Minibinder design against Cu-Zn superoxide dismutase

An arginine stands out among the loops and short helices of this site on a eukaryotic Cu-Zn superoxide dismutase, the enzyme that converts superoxide to oxygen and hydrogen peroxide. The binder is a helical protein of 67 residues. All structures and changes in binding described here come from computation, and none has been measured.

Target sequence: MVKAVAVVRGDSTVKGIVTFEQASESEPTTVSWEISGNDPNALRGFHIHQFGDNTNGCTSAGPHFNPFGKNHGAPEDSERHVGDLGNITTDANGVAKGAKQDSLIKLFGENSILGRTVVVHSGTDDLGKGGHPDSLKTGNAGGRPACGVIGFSS

Starting binder: PSEKLRKFVPDDPIEAAVDHPFSFVILYKQADKKDKKKIYKFAEQAEKNNNEYLREFFKEILEAISQ

Backbone model:
Amino acid sequence: MVKAVAVVRGDSTVKGIVTFEQASESEPTTVSWEISGNDPNALRGFHIHQFGDNTNGCTSAGPHFNPFGKNHGAPEDSERHVGDLGNITTDANGVAKGAKQDSLIKLFGENSILGRTVVVHSGTDDLGKGGHPDSLKTGNAGGRPACGVIGFSS
Amino acid sequence: PSEKLRKFVPDDPIEAAVDHPFSFVILYKQADKKDKKKIYKFAEQAEKNNNEYLREFFKEILEAISQ
């Protein structure tokens, strides 16, 4: 069992926590989040980026974590970045709270997400289906109002 | 440029380019003379960033703009 946490924040009102738990490398990773300060009733891109580097805010975190050289997609697609976790949904108060399992992100091995960055974007991820070249790179999810480095937790 | 494209020219040119690289290049190529000059300056400023990832990223953006 490995547990990890990211404190998501930035130069914005968006803030919160994202937790990760994985029993073993062969089991899916459970991702949980509670993030506030967003627009109400919105979809927001939710991705793991390659670098745990916050030296230029969230932009220095680099591109989506993509160790297998794939195009951007939805979490359920076979063609996706490892970091492609789709959208989170905010409620009427601008709070996103939820959990899901993912089979591609890992807390074990050479492609572990530990030490990388989770980013909550300012717009909606088109899941690679927007019909634009940026759709296959970033999902047109907008900027990076908040992010956090993923570290070990107790 | 269209109103849809104008929303990709925010106050932070680094953020605009890293999150919408193809739209950023299109804005530069299709912008009127005033906006083209502004976008070009943002791309040059971003290239001079001390962060190695951002420096290399913006070398590629400027190359794409010049094609």

Each variant is compared with the template, meaning the best design so far. Swaps are always made in the binder.

Variant 1. In p.Ile14Met/p.Val18Ile/p.Ala31Leu, the first two swaps replace helix 2 residues that rest against target Thr59, and the third replaces a loop residue with no lasting target contact. Should these swaps be made, recognition of the target is predicted to improve. Met14 and Ile18 still meet Thr59, and Leu31 stays clear. Longer nonpolar side chains may cover the threonine better, but no swap can be credited alone. This variant becomes the template.

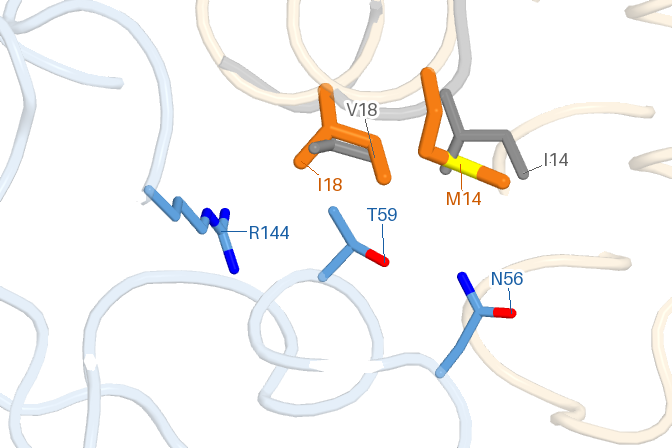
The p.Ile14Met/p.Val18Ile swaps near target Asn56, Thr59 and Arg144, with old side chains gray, new ones orange and target residues blue. The close-ups each come from a single predicted structure, whose polar contacts are dashed; only those that persist from model to model count as bonds in the text.

Variant 2. The swap p.Asn49Leu changes a loop residue that only grazes target Asn56. Against the template, predicted binding is far worse, and no reliable bound arrangement emerges. So light a contact hardly explains the loss. Asparagine may help shape the loop through hydrogen bonds that leucine cannot make.

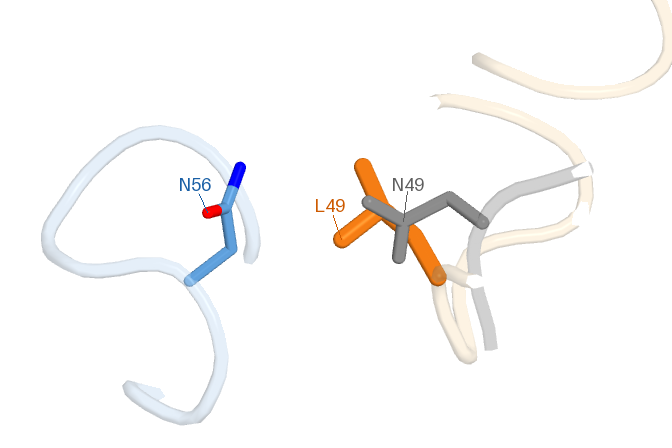
The p.Asn49Leu swap beside target Asn56.

Variant 3. The swap p.Tyr53Leu removes a helix 5 ring that lies against target Phe51, Gly62 and Pro63. The outcome is a large predicted loss of binding, with the binder's placement left uncertain. Phenylalanine, glycine and proline offer a good surface for a flat aromatic ring, which a shorter, branched leucine probably cannot cover.

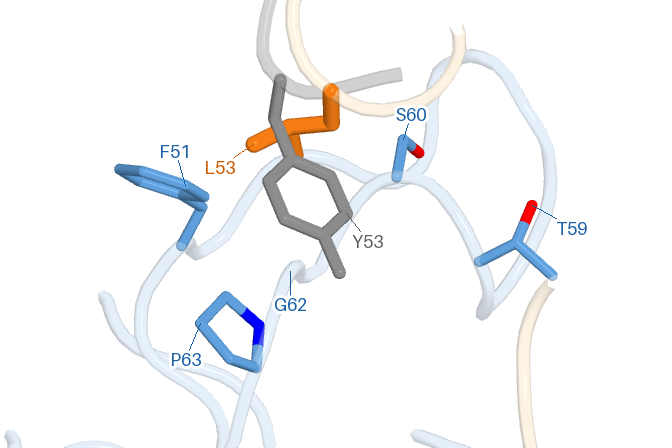
The p.Tyr53Leu swap, overlaid on the template's pose, near target Phe51, Gly62 and Pro63.

Variant 4. The set p.Met14Ile/p.His20Tyr/p.Ser23Asp changes three interface positions. Met14 touches target Thr59, loop residue His20 hydrogen-bonds to target Asn140 and the Gly142 backbone, and Ser23 in helix 3 hydrogen-bonds to target His132 and Asp134. These swaps are expected to make the binder less potent at binding. Ile14 only brushes the target, and Tyr20 stays in contact but loses the histidine's hydrogen bonds. Asp23 keeps the His132 bond and its backbone bond to Asp134, but puts a negative charge beside that aspartate. Any of these changes could contribute.

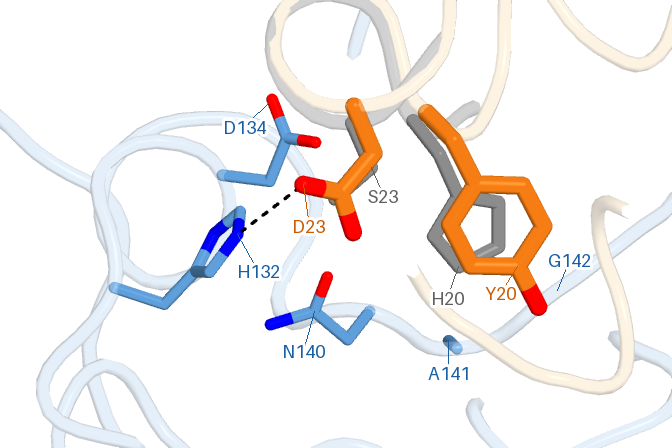
The p.His20Tyr/p.Ser23Asp swaps near target His132, Asp134, Asn140 and Gly142.

Variant 5. The swap p.Tyr53Arg again replaces the ring lying on target Phe51, Gly62 and Pro63. Should it be made, recognition is predicted to deteriorate sharply. No dependable complex is obtained. Arginine has reach, but its flexible, charged side chain seems a poor match for this largely nonpolar patch.

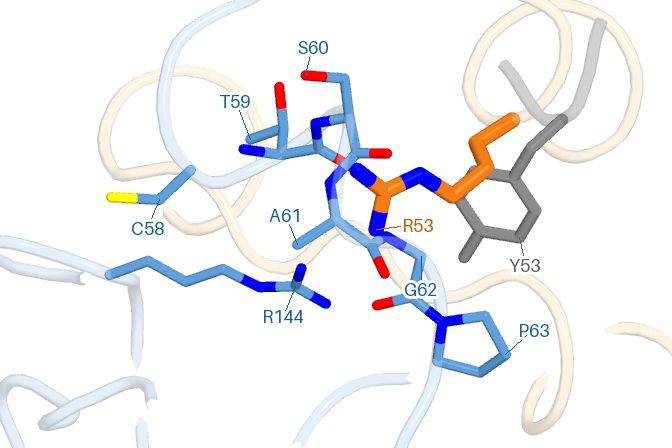
The p.Tyr53Arg swap, overlaid on the template's pose, near target Gly62, Pro63 and Arg144.

Variant 6. The swap p.Asn51Trp alters a binder loop residue that hydrogen-bonds to target Asp53. Relative to the template, computed binding is much worse, and the docking becomes uncertain. A bulky indole probably cannot reproduce the small amide's bond and may crowd this polar target loop.

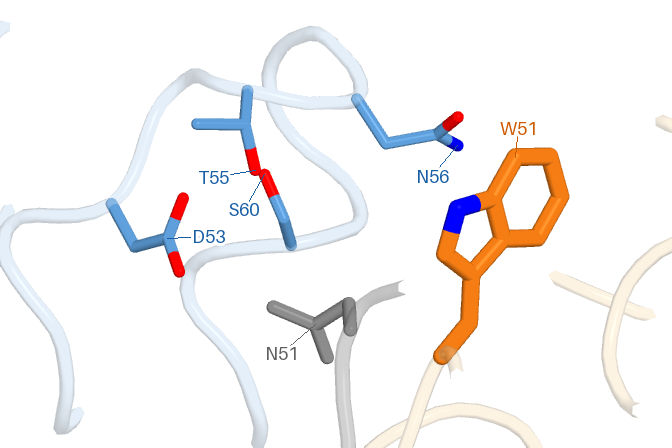
The p.Asn51Trp swap, overlaid on the template's pose, near target Asp53, Thr55 and Asn56.

Variant 7. The swap p.Asp19Phe replaces the helix 2 residue that forms a salt bridge with target Arg144, touches Gly142 and bonds through its backbone to Thr138. The predicted outcome is a severe loss of binding, without a trustworthy pose. Phenylalanine removes the arginine's charge partner and adds bulk, and either could be responsible.

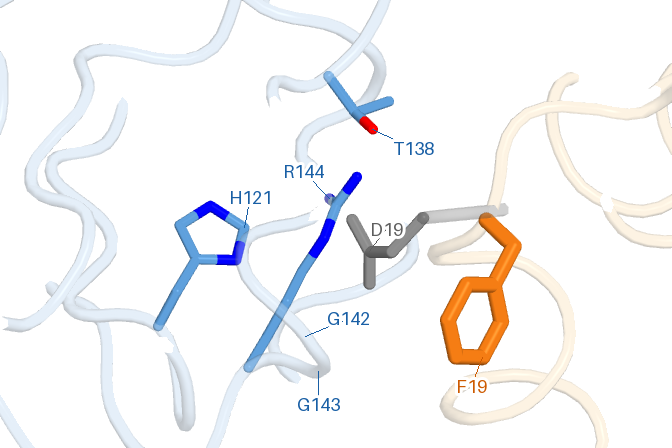
The p.Asp19Phe swap, overlaid on the template's pose, near target Thr138, Gly142 and Arg144.

Variant 8. The swap p.Pro21Val falls at the start of helix 3, where proline lightly touches target Asp134, Lys137 and Thr138. It is expected to render the binder far less potent at binding. The model cannot place this variant with confidence. Proline's rigid backbone may matter more than its contacts, by holding the neighboring His20, Phe22 and Ser23 in position.

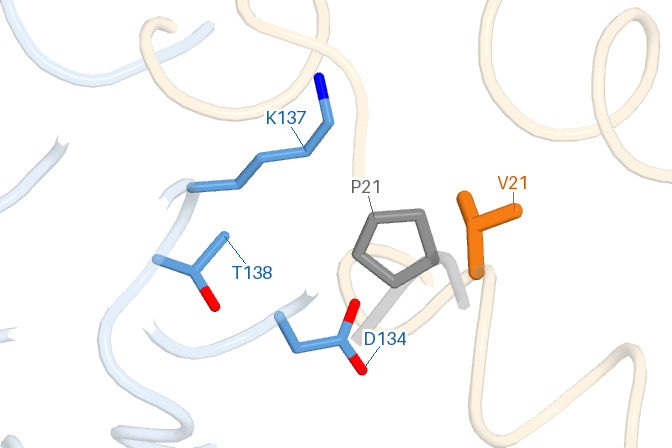
The p.Pro21Val swap, overlaid on the template's pose, near target Asp134, Lys137 and Thr138.

Variant 9. The set p.Glu15Arg/p.Tyr53Val/p.Leu54Ala acts on helices 2 and 5. Glu15 touches target Gly143 and hydrogen-bonds to the Arg144 backbone, Tyr53 covers the patch around target Pro63, and Leu54 touches target Asn56. Should all three be swapped, predicted recognition deteriorates greatly, and no convincing binding mode remains. Arg15 would bring positive charge near Arg144, but losing Tyr53 could be enough, so the other swaps cannot be judged separately.

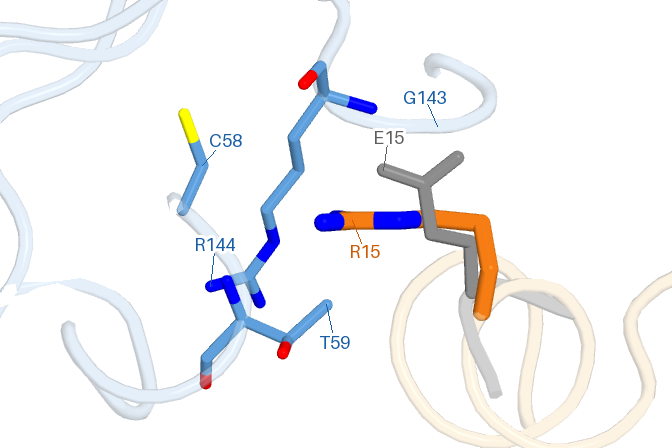
The p.Glu15Arg swap, overlaid on the template's pose, near target Thr59, Gly143 and Arg144.

Variant 10. The swap p.Pro10Leu changes a helix 1 residue with no persistent target contact. Compared with the template, predicted binding is better. Leu10 also stays off the target, but binder Phe8 now meets target Gly142, and Glu15 meets target Thr59. Releasing proline's backbone constraint may let this segment settle closer. This variant becomes the template.

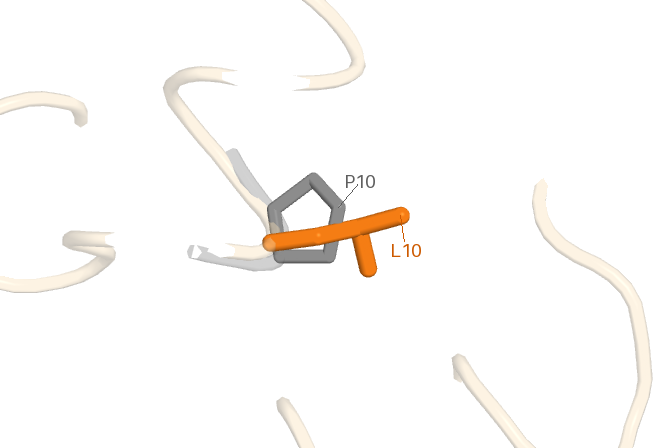
The p.Pro10Leu swap, with no target residue near enough to be drawn.

Variant 11. The swap p.Phe22Val shrinks a helix 3 side chain lying against target Pro133, Asp134 and Lys137. The outcome is no real change in predicted binding. Val22 still touches Pro133 and Lys137 and keeps the backbone hydrogen bond to Asp134. Binder Ile26 gains contact with Pro133, while Ser23 loses its bond to His132. A smaller nonpolar group appears sufficient here, though the template keeps Phe22.

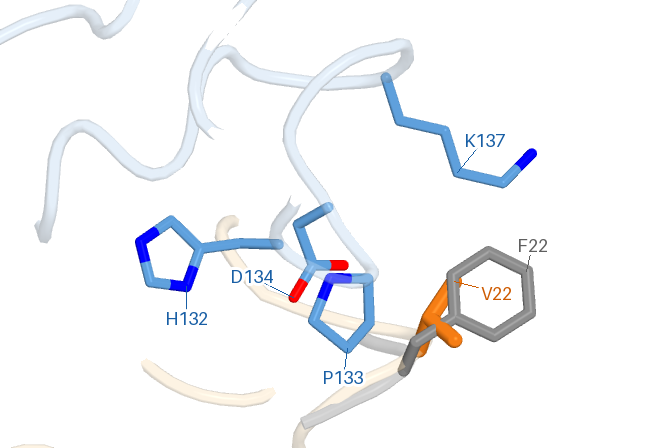
The p.Phe22Val swap near target His132, Pro133, Asp134 and Lys137.

Variant 12. The swap p.Tyr53Asn puts a small amide in place of the ring covering target Phe51, Gly62 and Pro63. The binder is predicted to be much less potent at binding, and its position on the target is unresolved. Like leucine and arginine, asparagine lacks the broad aromatic face that this patch seems to need.

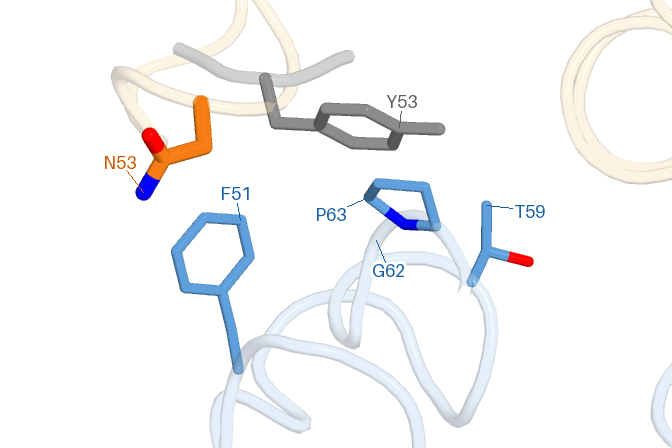
The p.Tyr53Asn swap near target Phe51, Gly62 and Pro63.

Variant 13. The swap p.Ile26Glu changes a helix 3 residue that has no stable target contact in the template. Should it be made, recognition is expected to improve. Glu26 makes no stable contact either, so the contacts do not explain the gain. A polar side chain may simply suit this position better. This variant becomes the template.

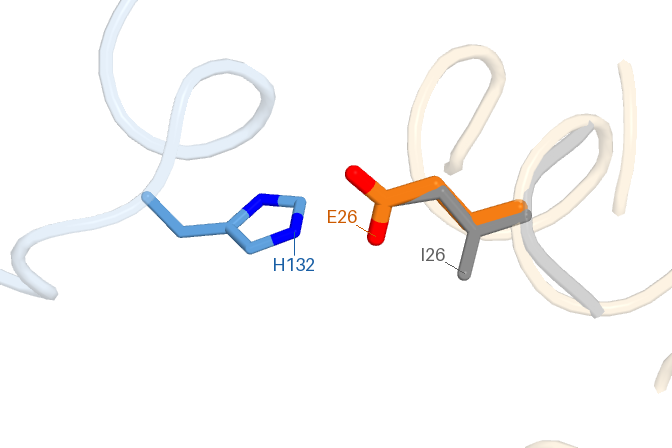
The p.Ile26Glu swap near target His132.

Variant 14. The swap p.Ala43Val enlarges a helix 4 residue away from the interface. Computed binding is equivalent to the template's. Val43 is also out of contact with the target, and the binder apparently accommodates the extra bulk. The template keeps Ala43.

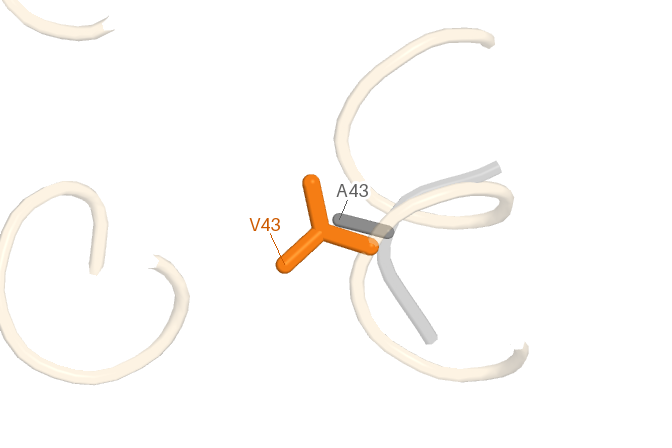
The p.Ala43Val swap, with no target residue near enough to be drawn.

Variant 15. The swap p.Pro21Asn replaces the proline that skims target Asp134, Lys137 and Thr138. The outcome is a large loss of predicted binding. The binder shifts, Asn21 only brushes Asp134, and Asp19 loses contact with target Gly142. Since both a polar and a nonpolar replacement fare badly, proline's backbone geometry is the likely requirement.

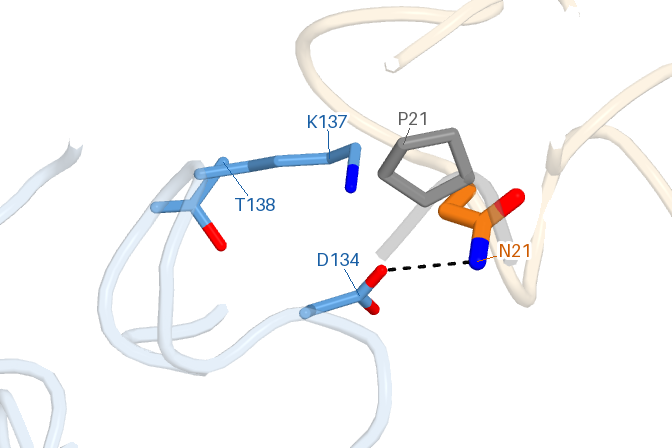
The p.Pro21Asn swap near target Asp134, Lys137 and Thr138.

Variant 16. The swap p.Glu26Thr removes the charge from a helix 3 position without regular target contact. It is predicted to leave the binder about equally potent at binding. Thr26 stays off the target, Phe22 trades side-chain contact with target Asp134 and Lys137 for His132, and Glu15 no longer rests against Arg144. The earlier gain at position 26 therefore seems not to require negative charge. The template keeps Glu26.

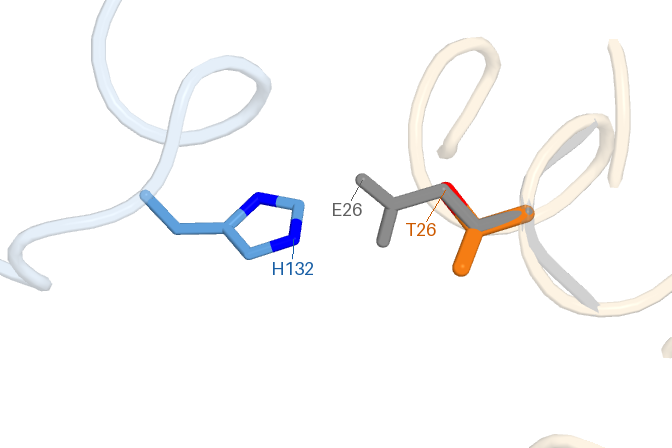
The p.Glu26Thr swap near target His132.

The best design overall is variant 13, carrying p.Pro10Leu/p.Ile14Met/p.Val18Ile/p.Ile26Glu/p.Ala31Leu. Its predicted binding is far better than that of the starting binder, and its interface is modelled with confidence.

Final binder: PSEKLRKFVLDDPMEAAIDHPFSFVELYKQLDKKDKKKIYKFAEQAEKNNNEYLREFFKEILEAISQ

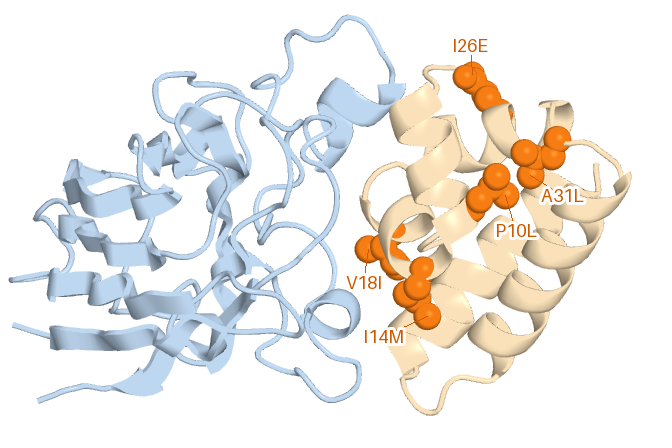
The whole final complex, with the target pale blue, the binder pale orange and the side chains that differ from the start as orange spheres.

For this target, the predictions favor an acidic side chain at binder position 19 to pair with target Arg144, and tyrosine at 53 to cover target Phe51, Gly62 and Pro63. They favor proline at 21 and the small amides of Asn49 and Asn51 facing target Asn56 and Asp53. Glu15, His20 and Ser23 supply further hydrogen bonds, and Met14 and Leu54 cover target Thr59, although these were changed only in combination. Position 22 accepts either phenylalanine or valine. Outside the direct contacts, leucine is preferred to proline at 10, and a polar residue to isoleucine at 26. The predictions argue against nonaromatic residues at 53, large hydrophobic ones at 19, 49 or 51, and replacing Pro21. More tentatively, they discourage placing like charges beside target Asp134 or Arg144.